The target is the 50S ribosomal protein L7ae from a Nitrososphaerota archaeon.

Target sequence: MKMKNLEKIIKEAISSNKCKIGTRQVMGSIRGSKLIVLSNSLMSRNKSKILEEAKSAQVPMLNYDGNSVQLGRLCNKTFRISALSLRIGKDNEIQELLSEFGNK

Starting nanobody, numbered sequentially along the chain: QVQLQESGGGLVQAGGSLRLSCAASGNILDLLYMGWYRQAPGKEREFVAAIKLNGRSFYADSVKGRFTISRDNAKNTVYLQMNSLKPEDTAVYYCASQVVGYWGQGTQVTVSS

The predicted pose of the binder on its target:
């Protein structure tokens, strides 16, 4: 149920206006984020910048296995989303979500 | 590259205790936020506990009060003290780097009745 759990928390963040959408918005808001979601189409320079700040801020990052069109669709948007900051979620809920998407 | 090596697993009777260790090496930024996950046969991997650099920690509800995560930053080692073990705690336990989602090889914990 990996995609449904991610979709659920995204819908909650959007409906409560507790998210930032887009690479520029995410880059400016990492330290307030509970989870950062990146599409696989995000340019590597931008991904590296986000990753370094997320590591320093100890904010988890999820590499969504889809491009920006697919991530936009996951969020029920008609536009592409390359990066998303979720600003809600209890820490243990975020960790449970990551257990569903871990890459090994 | 992060390298994570778990140890300390084994067979223990219900009610018993084990202490798992995770020796970590690699880029220090990858080691700031660490955790433990577990996977029982036929089940999905689940969160157990996580710890930030300053020692702030978080637990799954199923282990709260029984398990304690800790870290020794001088040794880059994370520990999971597991007390009051139950048969349902039987699983492979994985150490993880939380930000990047990188996982170790795992250590088997088996709790017998």
């Amino acid at each position: 149920m990996k995609m449904k759990n991610l979709e659920k928390i995204i819908k909650e963040a959007i409906s409560s206006n507790k998210c930032k959408i887009g690479t520029r918005q995410v880059m400016g808001s990492i330290r307030g984020s509970k989870l950062i979601v990146l599409s696989n189409s995000l340019m590597s320079r931008n991904k590296s910048k986000i990753l370094e700040e997320a590591k320093s801020a100890q904010v988890p990052m999820l590499n969504y296995d889809g491009n920006s069109v697919q991530l936009g669709r996951l969020c029920n948007k008609t536009f592409r989303i390359s990066a998303l900051s979720l600003r809600i979620g209890k820490d243990n809920e975020i960790q449970e979500l990551l257990s569903e998407f871990g890459n090994k | 590259q992060v390298q994570l090596q778990e140890s300390g697993g084994g067979l223990v009777q219900a009610g018993g205790s084990l202490r798992l260790s995770c020796a970590a090496s690699g880029n220090i930024l990858d080691l700031l936020y660490m955790g433990w996950y577990r996977q029982a046969p036929g089940k999905e991997r689940e969160f157990v506990a996580a710890i930030k650099l300053n020692g702030r920690s978080f637990y799954a509800d199923s282990v709260k009060g029984r398990f304690t995560i800790s870290r020794d930053n001088a040794k880059n080692t994370v520990y999971l003290q597991m007390n009051s073990l139950k048969p349902e705690d039987t699983a492979v336990y994985y150490c993880a780097s939380q930000v990047v989602g990188y996982w170790g090889q795992g250590t088997q914990v088996t709790v017998s009745s």

All structures here are computer models, and every effect on binding is predicted by scoring them rather than measured.

## Positions 59 and 101

What does Y59S+G101Y do to the starting binder? It is predicted to strengthen binding, and the mutant becomes the working design. In CDR2, Y59 only grazes the target's N92, whereas S59 hydrogen-bonds to it through the backbone, perhaps because a smaller side chain allows a closer approach. In CDR3, Y101 finds no lasting partner, and the framework's W103 leaves the target's K104. Neither change can be credited alone.

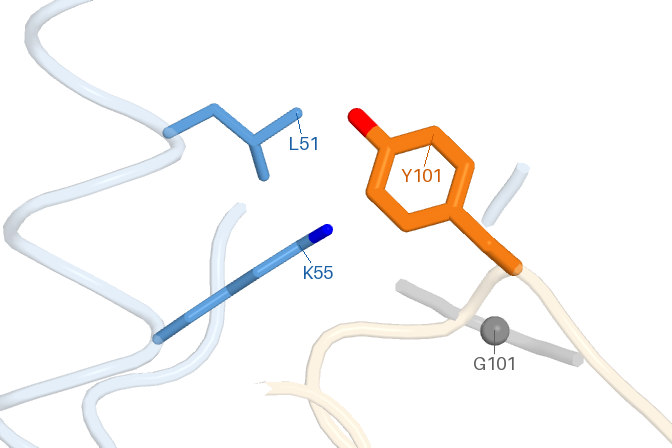
G101Y with the old binder laid onto the new pose, showing the old side chain in gray, the new in orange and target residues L51 and K55 in blue. In every panel, a dashed line is a polar contact in that particular model; the text follows the consensus of the predictions, so the two can differ.

## Two changes in CDR1

How does L29S+Y33D compare? It is far inferior by the score, with no reliable pose, so the working design stays. The binder's L29 had rested against the target's K55, while Y33 lay against Q58 and hydrogen-bonded to Q95. Small polar replacements probably give up too much nonpolar surface.

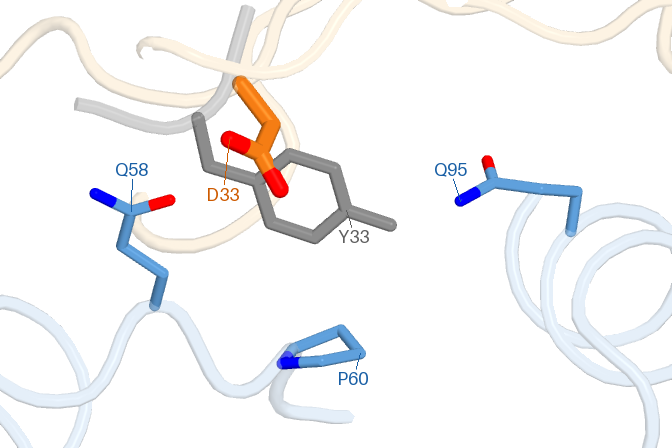
Y33D near target residues Q58, P60 and Q95.

## Positions 32, 54 and 57

Is L32A+N54D+S57T a better or a poorer predicted binder? A better one, and all three changes carry forward. In CDR1, L32 lay against the target's Q58, but A32 meets K55. In CDR2, N54 had no stable contact, while D54 packs against Q58 and hydrogen-bonds to it through backbone and side chain. Aspartate is a good acceptor for a glutamine amide, and alanine may make room for the pairing. Position 57 stays out of contact, and the framework's R45 gains hydrogen bonds to the target's S99.

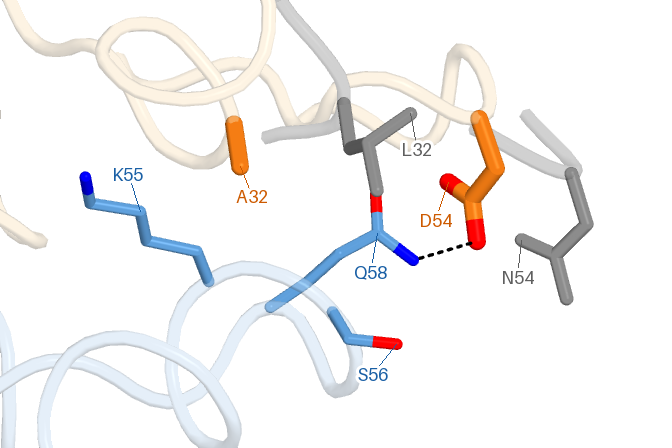
L32A and N54D near target residues K55, S56 and Q58.

## Positions 54, 56 and 99

What follows from D54N+R56L+V99W? The mutant is expected to reduce affinity sharply, has no dependable pose and is discarded. It replaces the aspartate bonded to the target's Q58, an arginine that only brushes Q58, and the CDR3 valine against K55. Earlier designs docked with N54, so crowding by the much larger tryptophan is a plausible contributor.

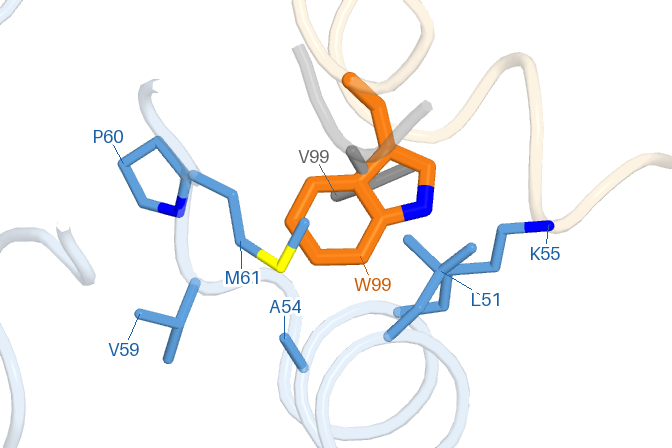
V99W among target residues L51, A54, K55, V59, P60 and M61.

## Three tyrosines

How does the binder fare with Y33L+Y101G+Y102S? It is superior by the score and becomes the working design. L33 keeps the contact with the target's P60, a natural nonpolar partner, but gives up tyrosine's contacts with Q95. Y101 had by now settled against the target's L62, N63 and G102, which the restored glycine leaves; position 102 of the binder has no steady contact either way.

Meanwhile the framework's F47 gains packing on the target's N92 and a backbone hydrogen bond to E96, and the binder's V99 reaches A54. Shedding bulky rings may let the binder seat better.

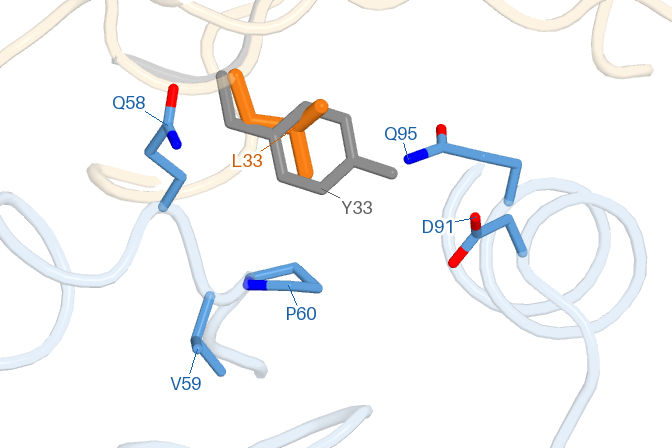
Y33L among target residues Q58, V59, P60, D91 and Q95.

## Positions 32, 53 and 59

Where does A32L+L53W+S59Y lead? To a much poorer predicted binder with no credible pose, which is dropped. In the working design, A32 touches the target's K55 and Q58, and the backbones of L53 and S59 bond to Q58 and N92. All three side chains grow, so crowding is possible, though the starting binder accommodated both L32 and Y59.

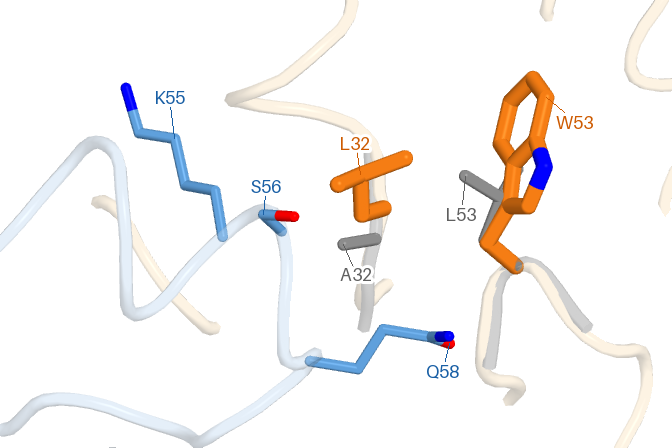
A32L and L53W near target residues K55, S56 and Q58.

## A leucine and a proline

What about A32L+D54P? This pair is predicted to weaken binding greatly and is not kept. L32 still touches the target's Q58 but misses K55, and P54 loses aspartate's whole hold on Q58. Proline has neither a backbone NH nor a polar side chain, which probably suits this spot badly. The binder's F47 also comes away from N92 and E96.

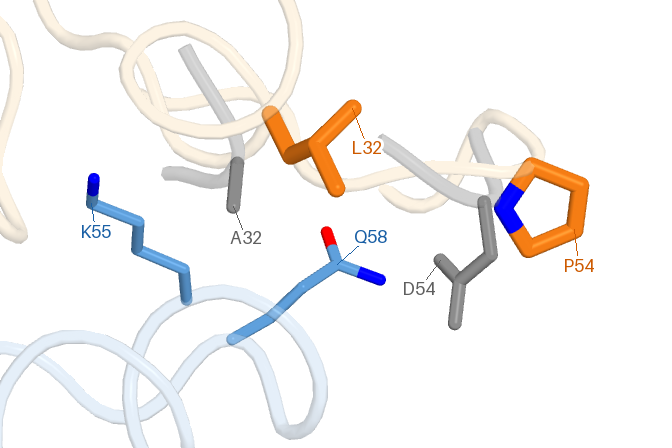
A32L and D54P near target residues K55 and Q58.

## Two threonines

Does A50T+D54T help or hurt? It is expected to reduce affinity, so the working design stands. The binder's position 50 packs against the target's Q95 with either residue, but T54 hardly reaches Q58, and F47 again leaves N92 and E96. A hydroxyl on a branched side chain seems a poor substitute for aspartate's carboxylate.

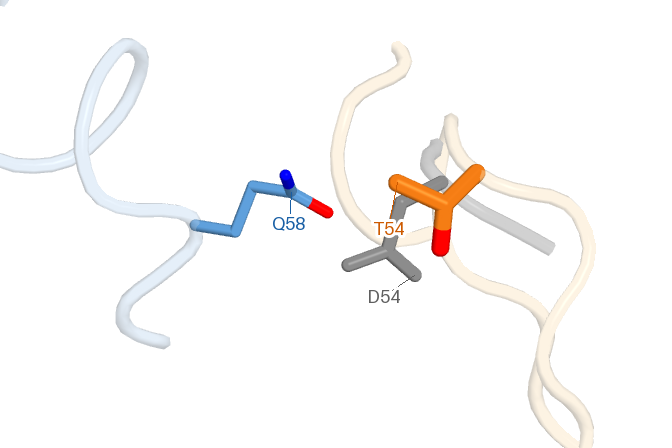
D54T beside target residue Q58.

## Positions 30, 52 and 59

How does D30V+K52R+S59K score? It is far inferior, yields no trustworthy pose and is set aside. Valine cannot form the salt bridge that the binder's D30 makes with the target's K55. The other changes put a larger cation where K52 lies against Q58, and a long one where S59 bonds to N92. Any of these could contribute.

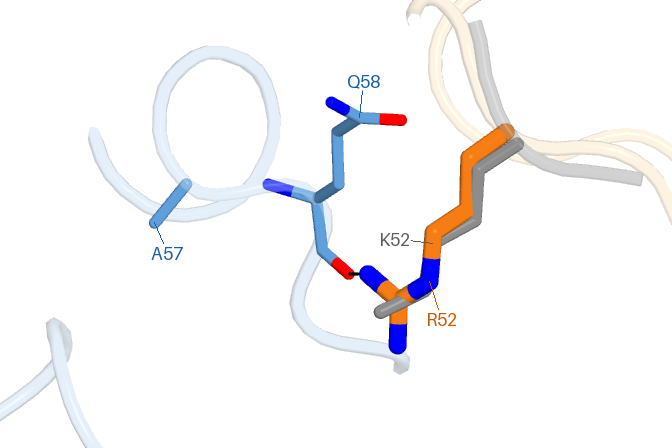
K52R near target residues A57 and Q58.

## Positions 29 and 58

What is the effect of L29I+F58S? Predicted binding weakens greatly, and neither change is retained. I29 rests on the target's K55 much as leucine did. In CDR2, however, F58 had covered D91 and Q95 on a target helix, and S58 holds neither. Losing the broad ring is the likelier cause, and new contacts from the binder's L33 to Q58 and V59 do not compensate.

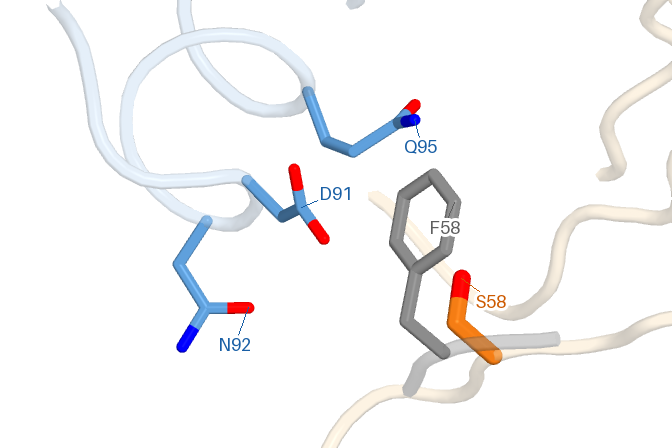
F58S near target residues D91, N92 and Q95.

## An alanine and a threonine

What comes of L53A+S59T? A much poorer predicted binder, so nothing carries forward. A53 retains the backbone hydrogen bond to the target's Q58, but T59 loses the one to N92, and F47 parts from N92 and E96. Threonine's extra methyl may disturb the fit there, or leucine may support the CDR2 loop in a way the contacts do not show.

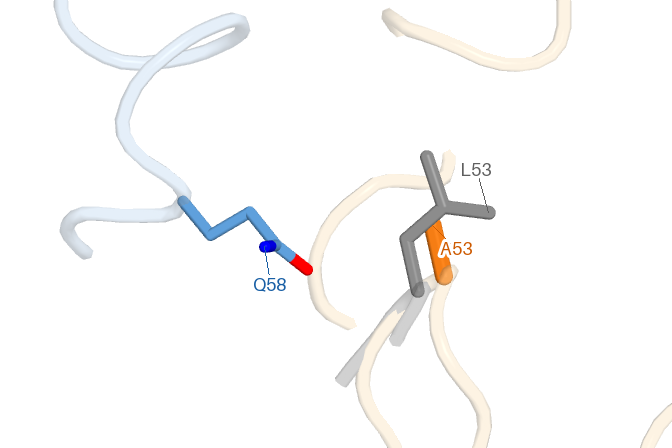
L53A beside target residue Q58.

## Two acids and a tyrosine

How does the target receive D30E+L53Y+F58D? The mutant is far inferior by the score, cannot be placed reliably and is dropped. It lengthens the acid paired with the target's K55 and enlarges the residue whose backbone bonds to Q58. It also swaps the ring lying on D91 and Q95 for a carboxylate, which the acidic D91 would probably repel.

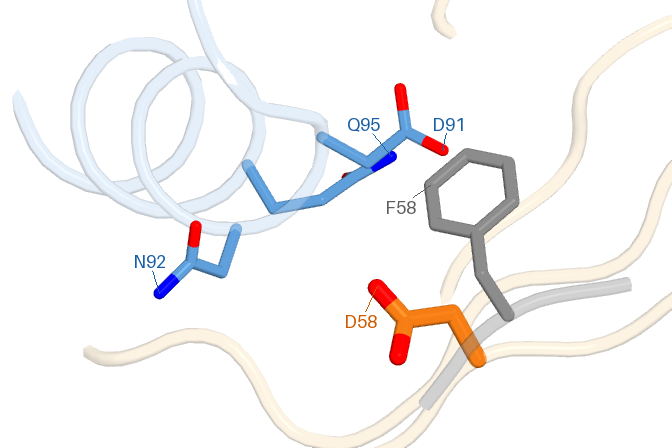
F58D near target residues D91, N92 and Q95.

## Three changes in CDR2

What happens with L53Y+D54G+F58V? Affinity is expected to fall steeply, and the working design is unchanged. Y53 and G54 only skim the target's Q58, without their predecessors' hydrogen bonds. V58 scarcely reaches D91 and misses Q95, suggesting that a nonpolar side chain also needs size here. The loop loosens at both sites, so the blame cannot be divided.

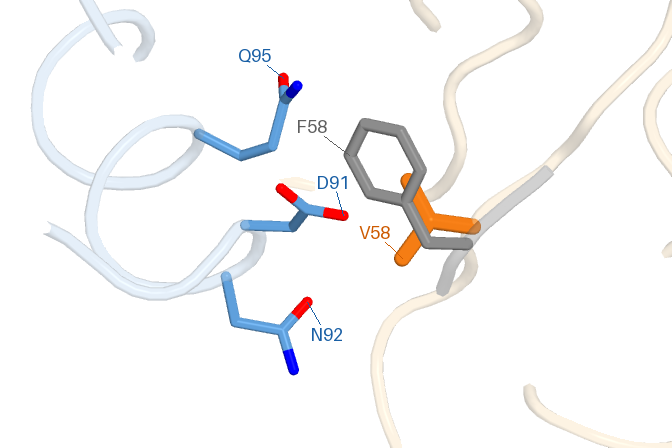
F58V near target residues D91, N92 and Q95.

## A serine and a histidine

Is K52S+F58H superior or inferior by the score? It is inferior and is not adopted. S52 barely meets the target's Q58, which lysine's long chain had packed against. H58 keeps the contact with D91 but not Q95, so a smaller, more polar ring appears to do only part of phenylalanine's job. The binder's A32 also loses K55 and Q58.

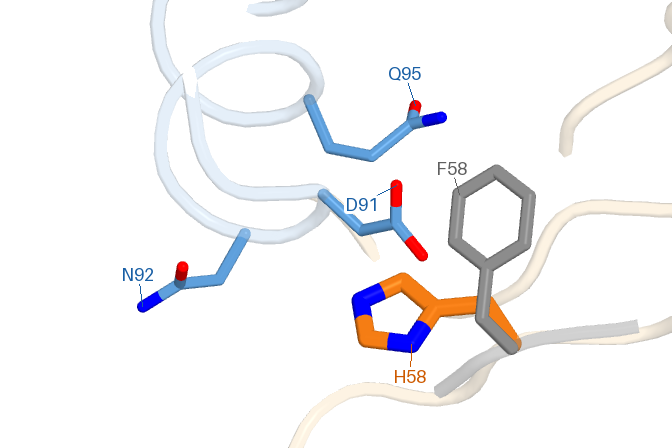
F58H near target residues D91, N92 and Q95.

## Positions 33 and 53

What does L33R+L53W do? It is predicted to weaken binding greatly and is discarded. The binder adopts a different pose. R33 leaves the target's P60 for D65, while W53 leaves Q58 to lie along D65, G66, N67 and Q70, hydrogen-bonding to D65 and Q70. These large side chains may not fit the original site, and their new contacts do not make up for leaving it.

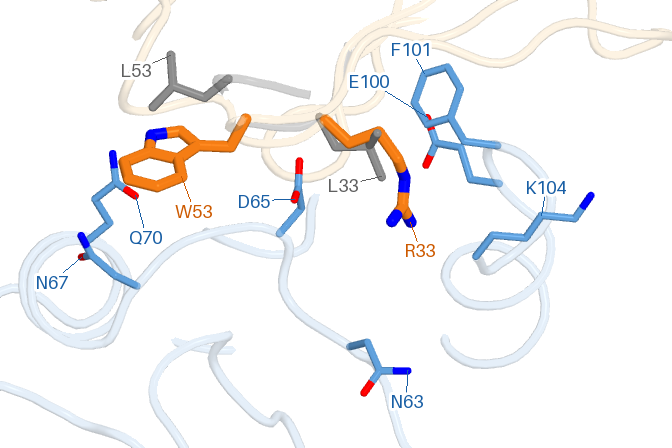
L33R and L53W with the old binder laid onto the new pose, showing target residues including N63, D65, N67 and Q70.

## Leucine, arginine and tyrosine

How does A32L+L53R+S59Y turn out? It is a far poorer predicted binder, lacks a convincing pose and is left behind. The binder's contacts with the target's K55, Q58 and N92 are again at stake. Arginine at 53 fares like tryptophan did with the same companions, so the shared A32L and S59Y could be responsible, or both large residues at 53 may fit badly.

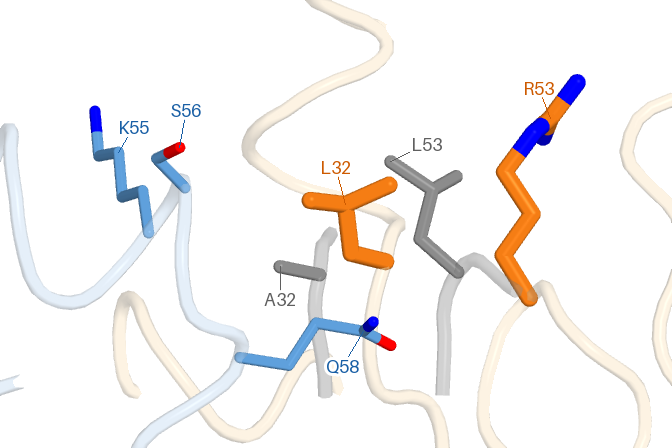
A32L and L53R near target residues K55, S56 and Q58.

## Positions 33, 59 and 99

What should we expect from L33Y+S59A+V99R? A large predicted drop in affinity, with no settled pose, so the working design remains. Tyrosine returns beside the target's P60, where it docked before, and alanine could in principle keep serine's backbone bond to N92. That casts suspicion on arginine, which replaces a compact valine against the target's A54 and K55 and brings like charge near that lysine.

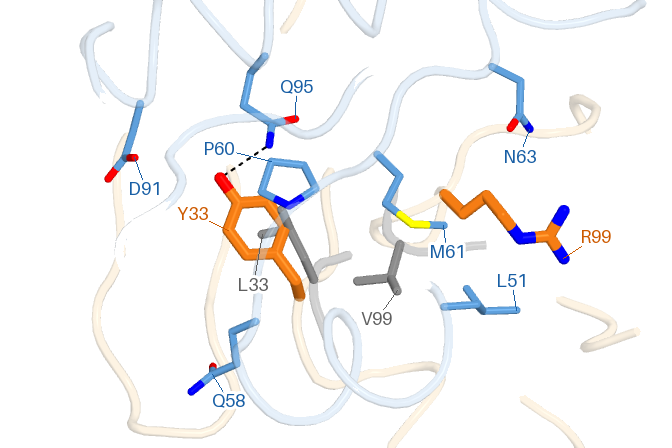
V99R and L33Y among target residues including L51, Q58, P60, M61 and Q95.

## Positions 29, 33 and 56

How does L29Y+L33I+R56D measure up? It is far inferior by the score and is not kept. Y29 still lies on the target's K55, I33 adds Q58 and V59 to its P60 contact, and D56 loses only a glancing touch on Q58. These local contacts do not explain the drop, although the binder's F47 once more leaves N92 and E96.

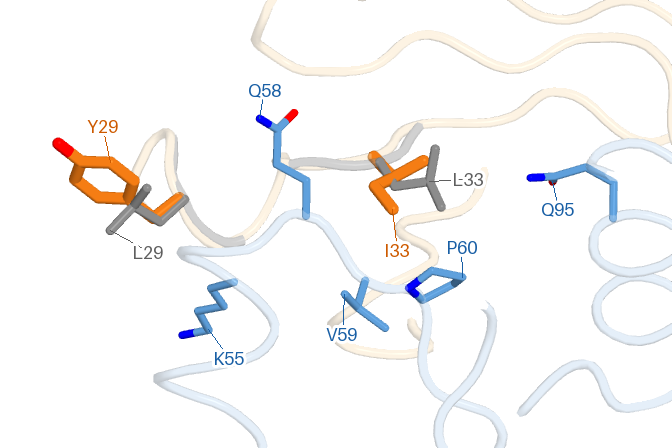
L33I and L29Y among target residues K55, Q58, V59, P60 and Q95.

## A valine and a glutamine

What is the result of D30V+L53Q? It is predicted to weaken binding greatly, and the working design is retained. Q53 preserves the backbone hydrogen bond to the target's Q58, but V30 makes no lasting contact in place of the salt bridge to K55. That lost charge pair is a likely contributor. The binder's A32 also leaves Q58, and F47 leaves N92.

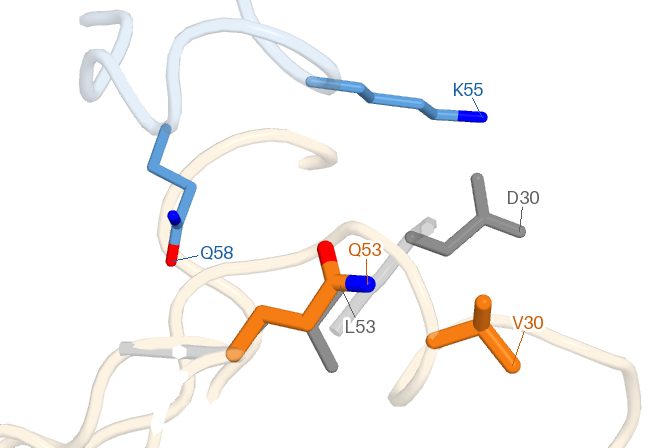
L53Q and D30V near target residues K55 and Q58.

## What the predictions favor

The best design overall is L32A+Y33L+N54D+S57T+Y59S+Y102S, a far better predicted binder than the start, with a confidently modelled interface.

Its sequence is: QVQLQESGGGLVQAGGSLRLSCAASGNILDLALMGWYRQAPGKEREFVAAIKLDGRTFSADSVKGRFTISRDNAKNTVYLQMNSLKPEDTAVYYCASQVVGSWGQGTQVTVSS

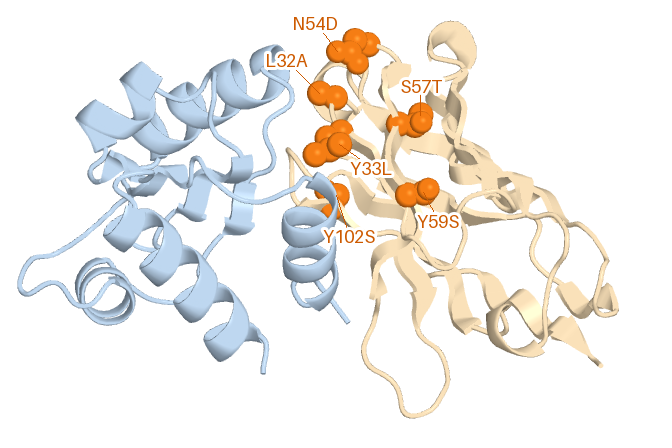
The whole final complex, with the target in pale blue, the binder in pale orange and side chains that differ from the start as orange spheres.

Because every mutant combines changes, the preferences at single positions are inferences. Around the target's K55, the predictions favor an acid at binder position 30 and aliphatic packing from L29, A32 and V99. The target's Q58 is held by CDR2, with lysine at 52, the backbone of leucine at 53 and aspartate at 54. Leucine at 33 suits the neighboring P60, and the backbone of the binder's Q98 pairs with the target's M61.

Along the target helix bearing D91, N92, Q95 and E96, the models prefer a broad nonpolar ring at binder position 58, small residues at 50 and 59, and close seating of the framework's F47. Y37 and R45 add hydrogen bonds to the target's Q95 and S99. Every inferior mutant that keeps the general pose loses the contact between F47 and N92.

The predictions argue against charge at binder position 33, bulky residues at 53 or 99, small or acidic ones at 58, and giving up either D30 or D54. Extra contacts elsewhere do not compensate in these models when the hold on K55, Q58 or that helix slips.